Side-chain replacements in a minibinder for an SGNH hydrolase-type esterase

A methionine on a loop was the most distinctive residue of this site on the target, an SGNH hydrolase-type esterase domain-containing protein. Three helices of the starting design, a 67-residue minibinder, placed side chains against it.

Target sequence: MAFVKRVLCYGDSNTWGFAPGMGTRYPKDTRWTGVLAKTLGEGYDVIEEGLNGRTTVQNDPFEEYRNGKDYLLPCLWSHQPLDMVVLMLGVNDLKVRFGVTAQDVAKGAALLVKMINSSGAGIKGKSPALLLMAPPPVAKLKGYYLEMFSGAEAKSLRLGEYYAVVAKEAGCDFLDTATVIVSSPLDGIHFDAGEHLKLGQAVARKVKGLIG

Starting binder: MKEITKEEAIKLLKEIVENSEDAPDFQKERTIAYLENLAEDASEEALKAIAKILKEQTKGKITLKKN

In silico complex, binder last:
């Protein structure tokens, strides 16, 4: 029996499958991690680790346990051995309450990349392959998120550029999700069902090319 | 394929949220307020938002009636 390749998706509400406007969770066959699993098919096990509100490295004073750095290694070690990690975080760091620049967000992502690359959570104590994904720019902010993400539109435009540099310097693989998807016009932050489909298919192509 | 009015769509979407097993109560309250704001908004943008949400939530089986 061939060994199943294990791919862990570490992310936030957009990995959890938050439906813009409604706030419900997209079903598994709709959210991009489930699309990924279906597209990869037999031979792959996709492990979903999306958490609403997760940041790269920010401690959230109002939403406990959202600091992505704090859970990353326990998460990786609980699921080891892993063939690959797909990392997408950073949009929640742009909440006005954190007061950080787009460069600071990228530095947070870089720290997580270093942690994954030194984790030993891969096969035979090596570290897993890593796909770093830049979240897409936020769209026009509306409603509840207008105040919460004040200023994020301009900052988010720089994430693709900065994340590409992080990946190049770390020598890991990279996907600028802005080349595949756009944020929903419904709330400016989350992904519509069609974008989840496109993202899952694009990630599947990257995964197969890297570890297939 | 079924077509419904804006008012019927808002009512259906509220019922979907109220019956959700995966959304906490504070998120349901936010969503109800959001849907009520869409119901009150006469703009084309609001109508497009309702149509988009309805199409996604019903997988295209129920669509918004055109005037």
């Amino acid at each position: 029996m061939a060994f199943v390749k294990r791919v862990l998706c570490y992310g936030d509400s957009n990995t959890w499958g938050f439906a813009p406007g409604m706030g419900t969770r997209y079903p598994k066959d709709t959210r991009w991690t489930g699309v990924l699993a279906k597209t990869l098919g037999e031979g792959y096990d996709v492990i979903e680790e999306g958490l609403n509100g997760r940041t790269t490295v920010q401690n959230d004073p109002f939403e406990e346990y959202r600091n992505g750095k704090d859970y990353l290694l326990p998460c990786l070690w609980s699921h080891q051995p892993l063939d690959m990690v797909v990392l997408m975080l950073g949009v929640n760091d742009l909440k006005v309450r954190f007061g950080v620049t787009a460069q600071d967000v990228a530095k947070g992502a870089a720290l997580l990349v270093k942690m994954i690359n030194s984790s030993g959570a891969g096969i035979k104590g090596k570290s897993p392959a890593l796909l770093l994904m830049a979240p897409p720019p936020v769209a026009k902010l509306k409603g509840y998120y207008l105040e919460m993400f004040s200023g994020a539109e301009a900052k988010s435009l720089r994430l693709g550029e900065y994340y590409a540099v992080v990946a190049k310097e770390a020598g890991c693989d990279f996907l600028d999700t802005a080349t595949v998807i756009v944020s929903s016009p419904l709330d400016g932050i989350h992904f519509d069902a069609g974008e989840h489909l496109k993202l899952g298919q694009a990630v599947a192509r990257k995964v197969k090319g890297l570890i297939g | 394929m079924k077509e419904i009015t804006k008012e019927e769509a808002i009512k259906l979407l509220k019922e979907i949220v109220e019956n959700s097993e995966d959304a906490p109560d504070f998120q349901k309250e936010r969503t109800i307020a959001y849907l009520e704001n869409l119901a009150e908004d006469a703009s084309e943008e609001a109508l497009k938002a309702i149509a988009k949400i309805l199409k996604e939530q019903t997988k295209g089986k129920i669509t918004l009636k055109k005037n």

All structures and binding effects here were computed, not measured. Each step was made from and compared with the reference, meaning the best design up to that point, and its replacements were kept only if it ranked higher.

1. The first step put phenylalanine in place of Ala49, which grazed target Leu186 from binder helix 3. Predicted affinity decreased sharply. The variant had no reliable pose from which to read contacts, but the ring may have been too bulky for the space.

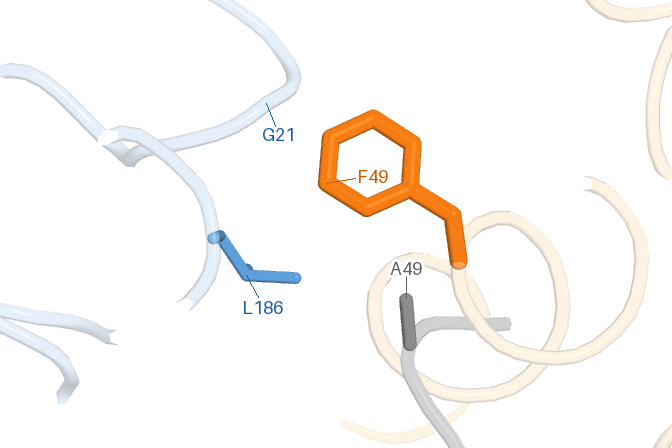
Phenylalanine in place of Ala49 near target Gly21 and Leu186, with the old side chain gray, the new one orange and target residues blue. Throughout, dashed lines are the polar contacts of just the one model drawn; only those that persist from model to model count as bonds in the text.

2. Leucine went in place of Ser20, a loop residue brushing target Thr24, and aspartate in place of Glu45, which formed a salt bridge with target Lys142. The variant ranked far lower, and its placement was uncertain. Crowding at the loop or a shorter reach toward the lysine could have been responsible.

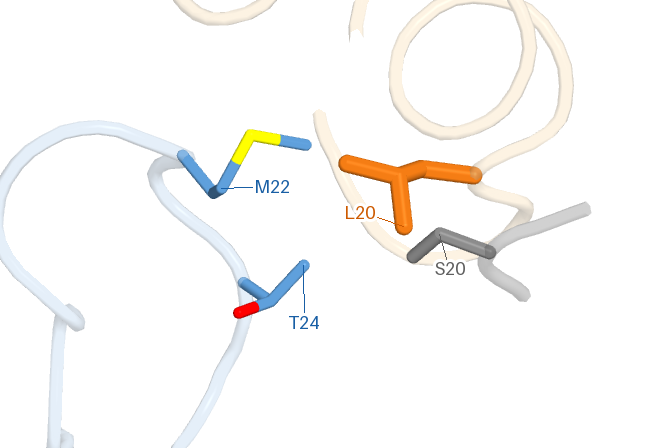
Leucine in place of Ser20, with target Met22 and Thr24.

3. This step combined alanine in place of Arg30 with tryptophan in place of Glu56. Arg30 had packed against and hydrogen-bonded to target Tyr144. Glu56 had hydrogen-bonded to target Tyr26 and the Ala193 backbone, close to the like charge of Asp192. The pair was computed to be very unfavorable. No dependable pose emerged, possibly because two polar attachments were altered at once.

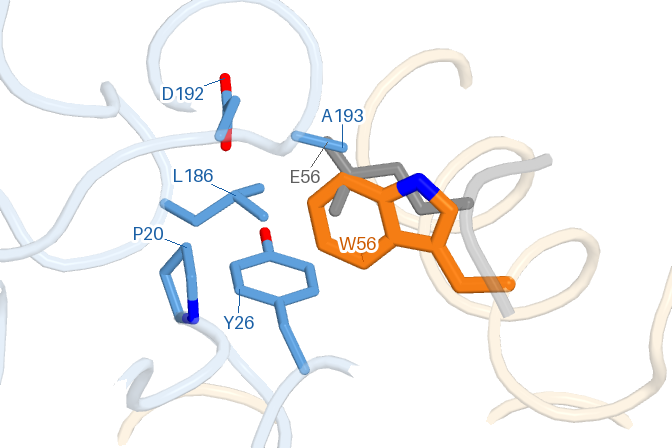
Tryptophan in place of Glu56, with target Tyr26, Asp192 and Ala193.

4. Valine in place of Leu13 came with glycine in place of Ala49, at positions lightly touching target Met22 and Leu186, respectively. The modelled interface deteriorated severely, leaving the contacts unclear. Both new residues favor helices less than the old ones, which may have mattered.

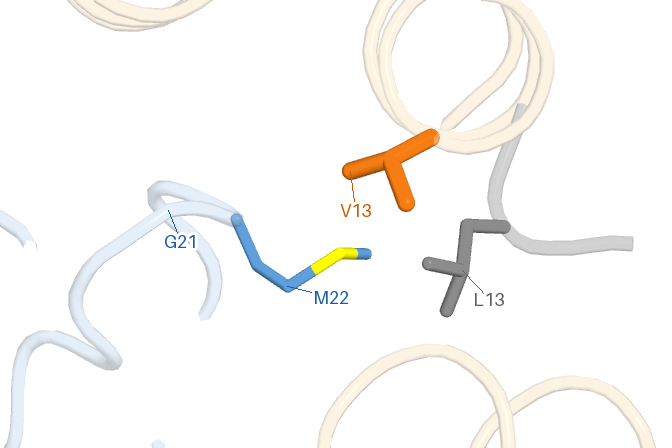
Valine in place of Leu13, beside target Gly21 and Met22.

5. Phenylalanine went in place of Gln27, which lay against target Phe18 and Gly23, and asparagine in place of Gln57, which rested on target Met22. Predicted affinity decreased greatly. Without a trustworthy pose, the contacts offered no explanation.

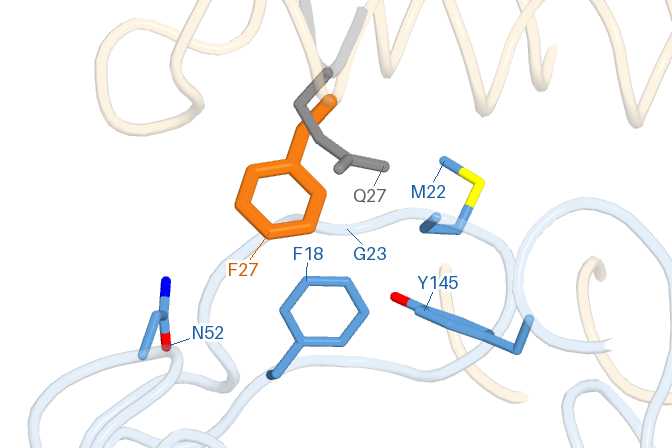
Phenylalanine in place of Gln27, overlaid on the reference pose near target Phe18 and Gly23.

6. Asparagine in place of Gln57 was next paired with phenylalanine in place of Val17. Both original residues packed against target Met22. The design ranked far lower and could not be placed with confidence. Enlarging one neighbor of the methionine while shortening another perhaps spoiled the fit.

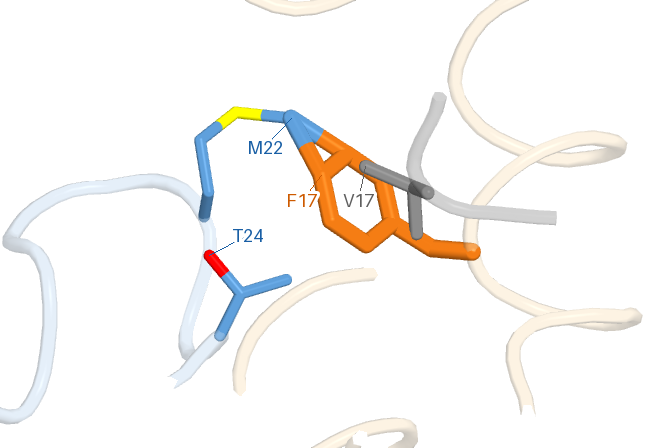
Phenylalanine in place of Val17, with target Met22 and Thr24.

7. Valine in place of Glu56 and histidine in place of Gln57 changed adjacent helix 3 residues, the first bonded to target Tyr26 and Ala193, the second touching Met22. The combination was computed to be strongly unfavorable. Its geometry was unresolved, though valine's side chain could not have supplied the glutamate's hydrogen bonds.

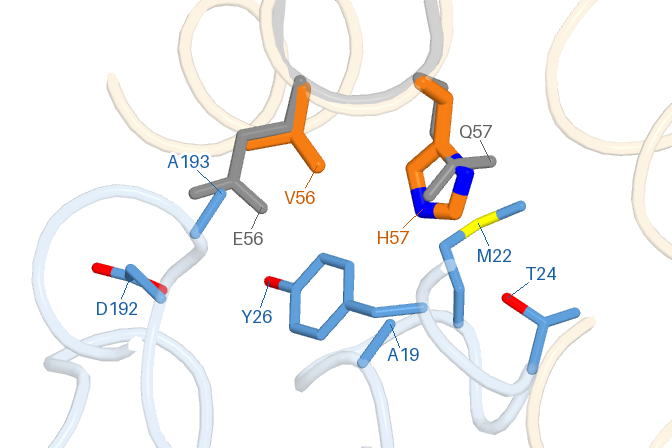
Valine in place of Glu56 and histidine in place of Gln57, overlaid on the reference pose near target Met22, Tyr26 and Asp192.

8. On helix 2, leucine went in place of Gln27, which contacted target Phe18 and Gly23, and threonine in place of Tyr34, which covered target Gly21. Predicted affinity decreased, and no clear pose was found. Glycine leaves backbone exposed for a ring to lie on, so losing the tyrosine may have contributed.

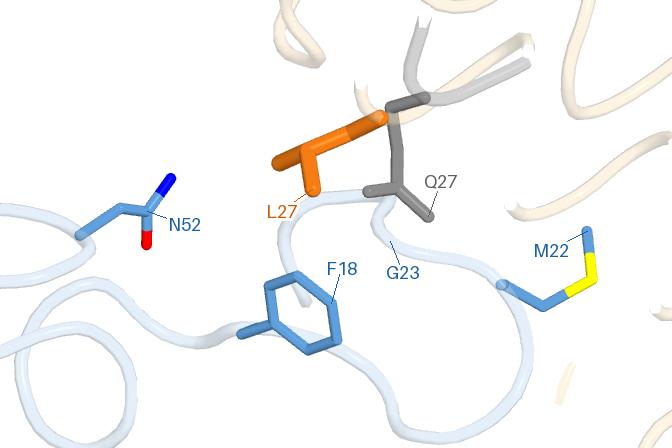
Leucine in place of Gln27, with target Phe18, Met22 and Gly23.

9. Glutamate in place of Gln57, against target Met22, was the sole replacement. The variant ranked lower, with an uncertain binding mode. Since the two side chains are nearly the same shape, the likely cost was a negative charge beside a nonpolar contact.

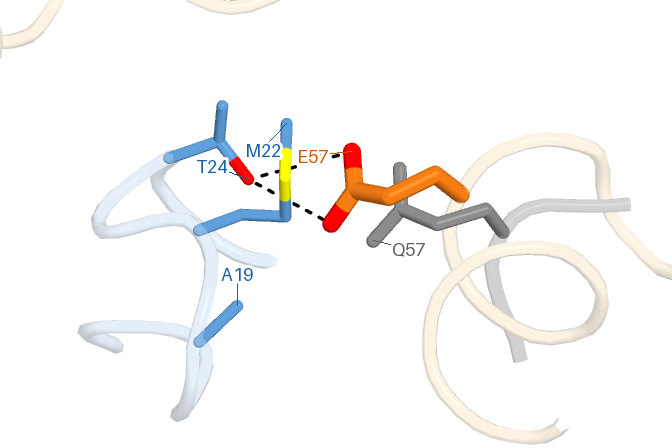
Glutamate in place of Gln57, with target Ala19, Met22 and Thr24.

10. Isoleucine in place of Tyr34, the ring over target Gly21, accompanied valine in place of Glu56, the partner of target Tyr26 and Ala193. The modelled interface deteriorated greatly. No reliable contacts were available to apportion the loss between these two branched residues.

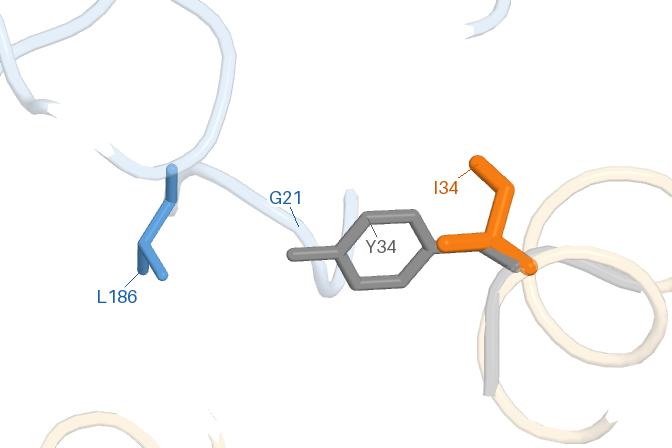
Isoleucine in place of Tyr34, overlaid on the reference pose near target Gly21 and Leu186.

11. Glutamate went in place of Lys52, which lay on target Leu186 and formed a salt bridge with Asp192, and serine in place of Glu56, next to target Tyr26 and Ala193. Predicted affinity decreased steeply. The pose was doubtful, but reversing the charge plausibly turned attraction to Asp192 into repulsion, and serine may have been too short for the old hydrogen bonds.

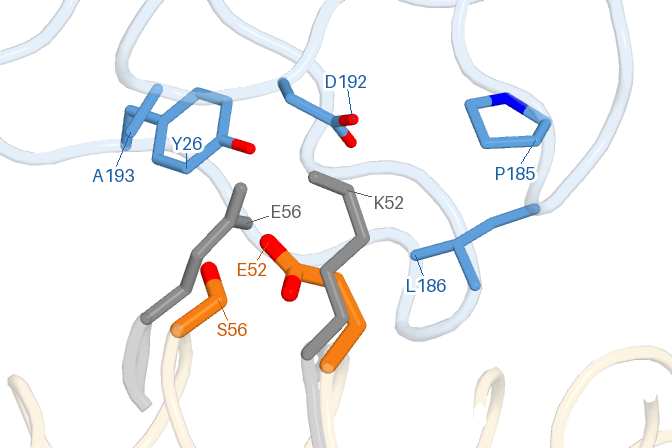
Glutamate in place of Lys52 and serine in place of Glu56, with target Tyr26, Leu186 and Asp192.

12. Asparagine in place of Glu56 was tried alone, where the acid had bonded to target Tyr26 and Ala193 near Asp192. The design ranked far higher and became the reference. Asn56 packed against all three and hydrogen-bonded to Asp192 and the Ala193 backbone. Elsewhere, binder Lys59 gained a salt bridge with target Asp29, while Gln27 lost contact with target Phe18 and Arg30 lost its hydrogen bond to target Tyr144. The gain probably came from exchanging a repelling charge for a neutral amide able to donate a hydrogen bond to the aspartate.

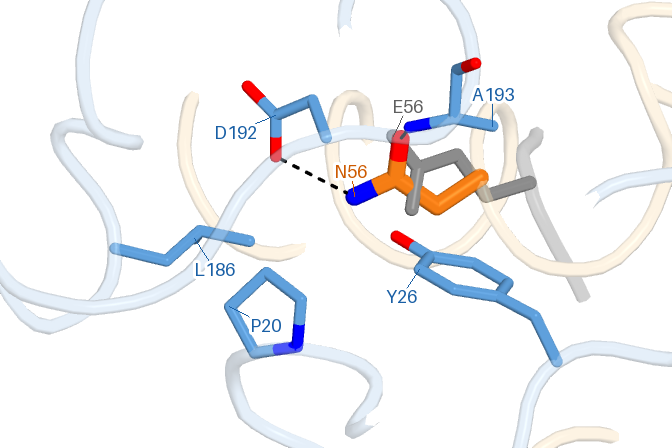
Asparagine in place of Glu56, with target Tyr26, Asp192 and Ala193.

13. Phenylalanine went in place of Arg30, still resting on target Tyr144, and aspartate in place of Ala49, in slight contact with target Leu186. The modelled interface improved, and both replacements joined the reference. Asp49 packed against Leu186 and formed a salt bridge with target Lys142, whereas Phe30 only skimmed Tyr144. The new charge pair was a plausible cause, although neither replacement was tested alone.

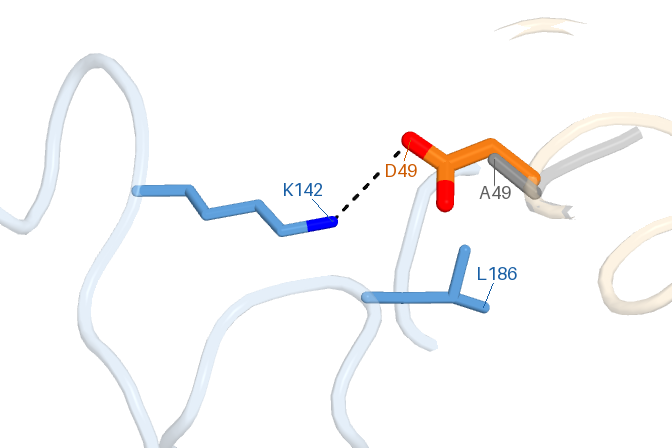
Aspartate in place of Ala49, with target Lys142 and Leu186.

14. Valine in place of Leu13 and threonine in place of Ile16 altered two helix 1 residues that by now both packed against target Met22. The pair was computed to be unfavorable. Both new side chains still met the methionine, so the contacts did not explain the result, though smaller or more polar residues may have buried it less well.

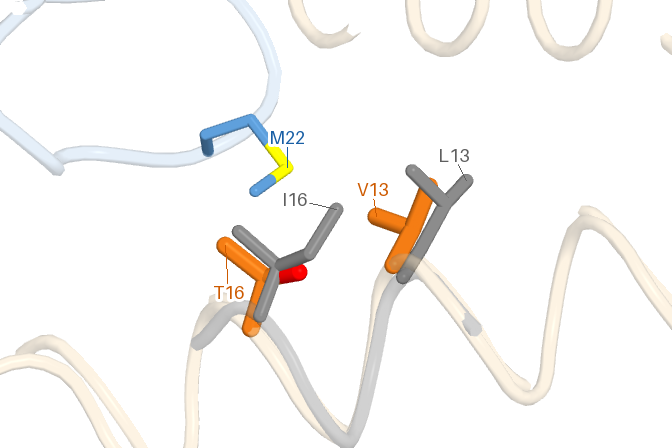
Valine in place of Leu13 and threonine in place of Ile16, beside target Met22.

15. Tyrosine went in place of Asn56, which in the current reference hydrogen-bonded to target Tyr26, Asp192 and the Ala193 backbone. Predicted affinity decreased sharply. Tyr56 kept only packing against Ala193, and the binder also lost Val17's packing against target Met22, Lys52's against Asp192, and Lys59's salt bridge with Asp29. The large ring apparently disturbed the fit well beyond its own position.

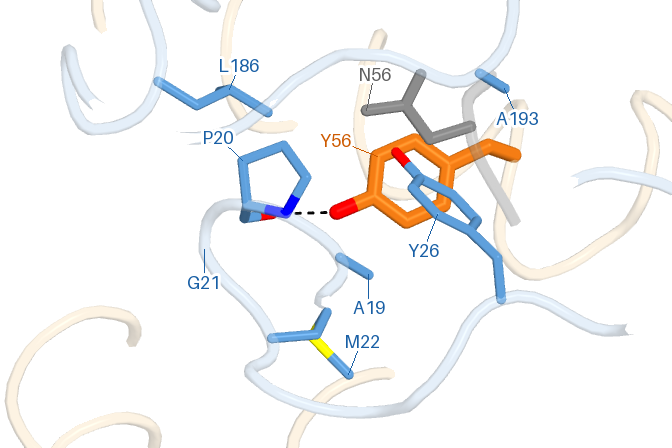
Tyrosine in place of Asn56, with target Met22, Tyr26 and Ala193.

16. Threonine in place of Ser20, at the edge of target Thr24, came with isoleucine in place of Asn56, the partner of target Tyr26, Asp192 and Ala193. The variant ranked far lower. Thr20 made no consistent contact, and Ile56 touched only Tyr26. Binder Gln57 gained a hydrogen bond to Thr24, but Asp22, Gln27 and Lys52 lost packing against target Arg25, Gly23 and Pro185, respectively. Losing the amide's hydrogen bonds was a likely factor, though a cost from Thr20 could not be excluded.

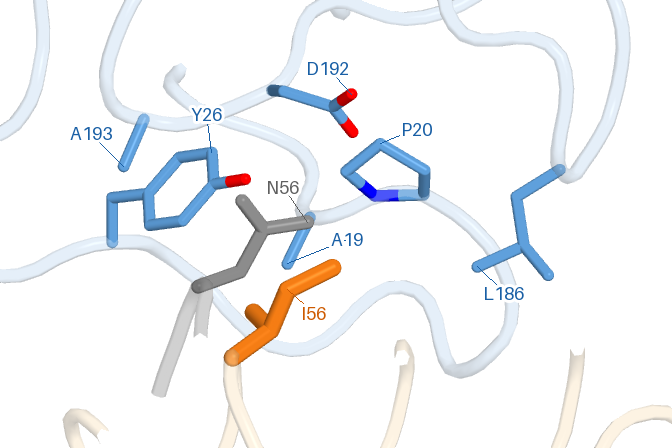
Isoleucine in place of Asn56, with target Tyr26, Asp192 and Ala193.

17. Asparagine went in place of Thr31, which touched target Met22 and hydrogen-bonded to its backbone, and glutamine in place of Lys52, which lay against target Pro185 and Leu186 and paired with Asp192. Predicted affinity increased, and both were kept. Asn31 stayed against Met22 and bonded to the backbones of both Gly21 and Met22, while Gln52 packed against Leu186 and Asp192 without a salt bridge. Binder Ser20, Gln27 and Ile53 gained packing against target Thr24, Phe18 and Gly21, respectively. A closer fit to the methionine loop may have outweighed the lost charge pair, but the two effects were not separated.

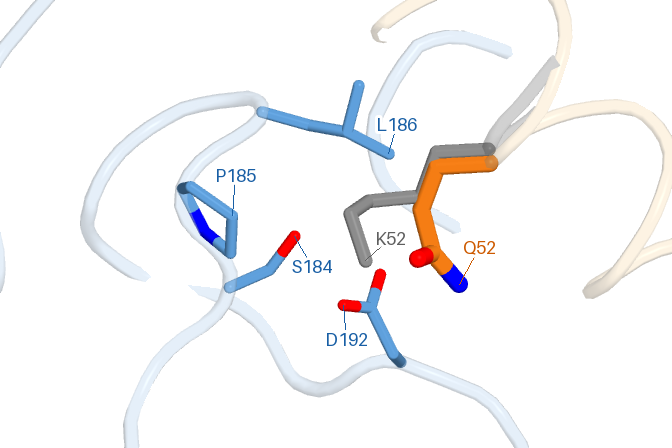
Glutamine in place of Lys52, with target Pro185, Leu186 and Asp192.

The design from step 17 was the best overall and ranked far higher than the start, carrying Phe30, Asn31, Asp49, Gln52 and Asn56.

Final binder: MKEITKEEAIKLLKEIVENSEDAPDFQKEFNIAYLENLAEDASEEALKDIAQILKNQTKGKITLKKN

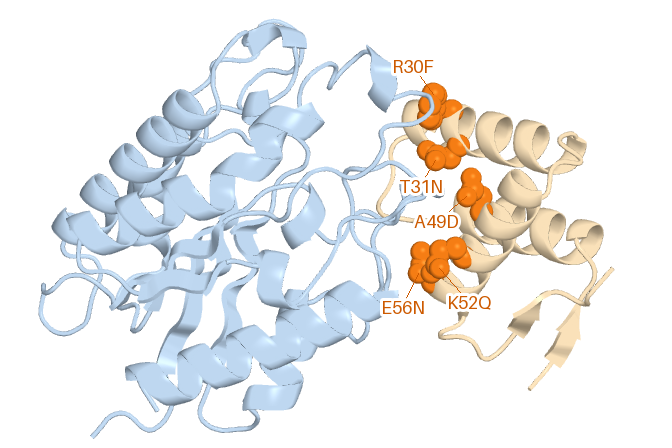
The whole final complex, with the target pale blue, the binder pale orange and side chains that differ from the start as orange spheres.

Taken together, the predictions favored enclosing target Met22 with aliphatic side chains at binder Leu13, Ile16, Val17 and Ile53 and neutral amides at Asn31 and Gln57, with Asn31 also bonding to the loop backbone. Around that center, binder Tyr34 covered target Gly21, Gln27 met Phe18 and Gly23, Phe30 lay against Tyr144, and Asp22 bonded to the Arg25 backbone.

The clearest single preference was for a small neutral amide at binder position 56, facing target Tyr26, Asp192 and Ala193. The favored design also matched charges, with binder Glu45 and Asp49 at target Lys142 and binder Lys59 at target Asp29, while a neutral glutamine sufficed at position 52. The predictions argued against glutamate at binder positions 56 and 57 and against aromatic bulk at 49 and 56. Less firmly, because those replacements came in pairs, they also disfavored an acid at 52, loss of the ring at 34, and smaller side chains around the target's methionine.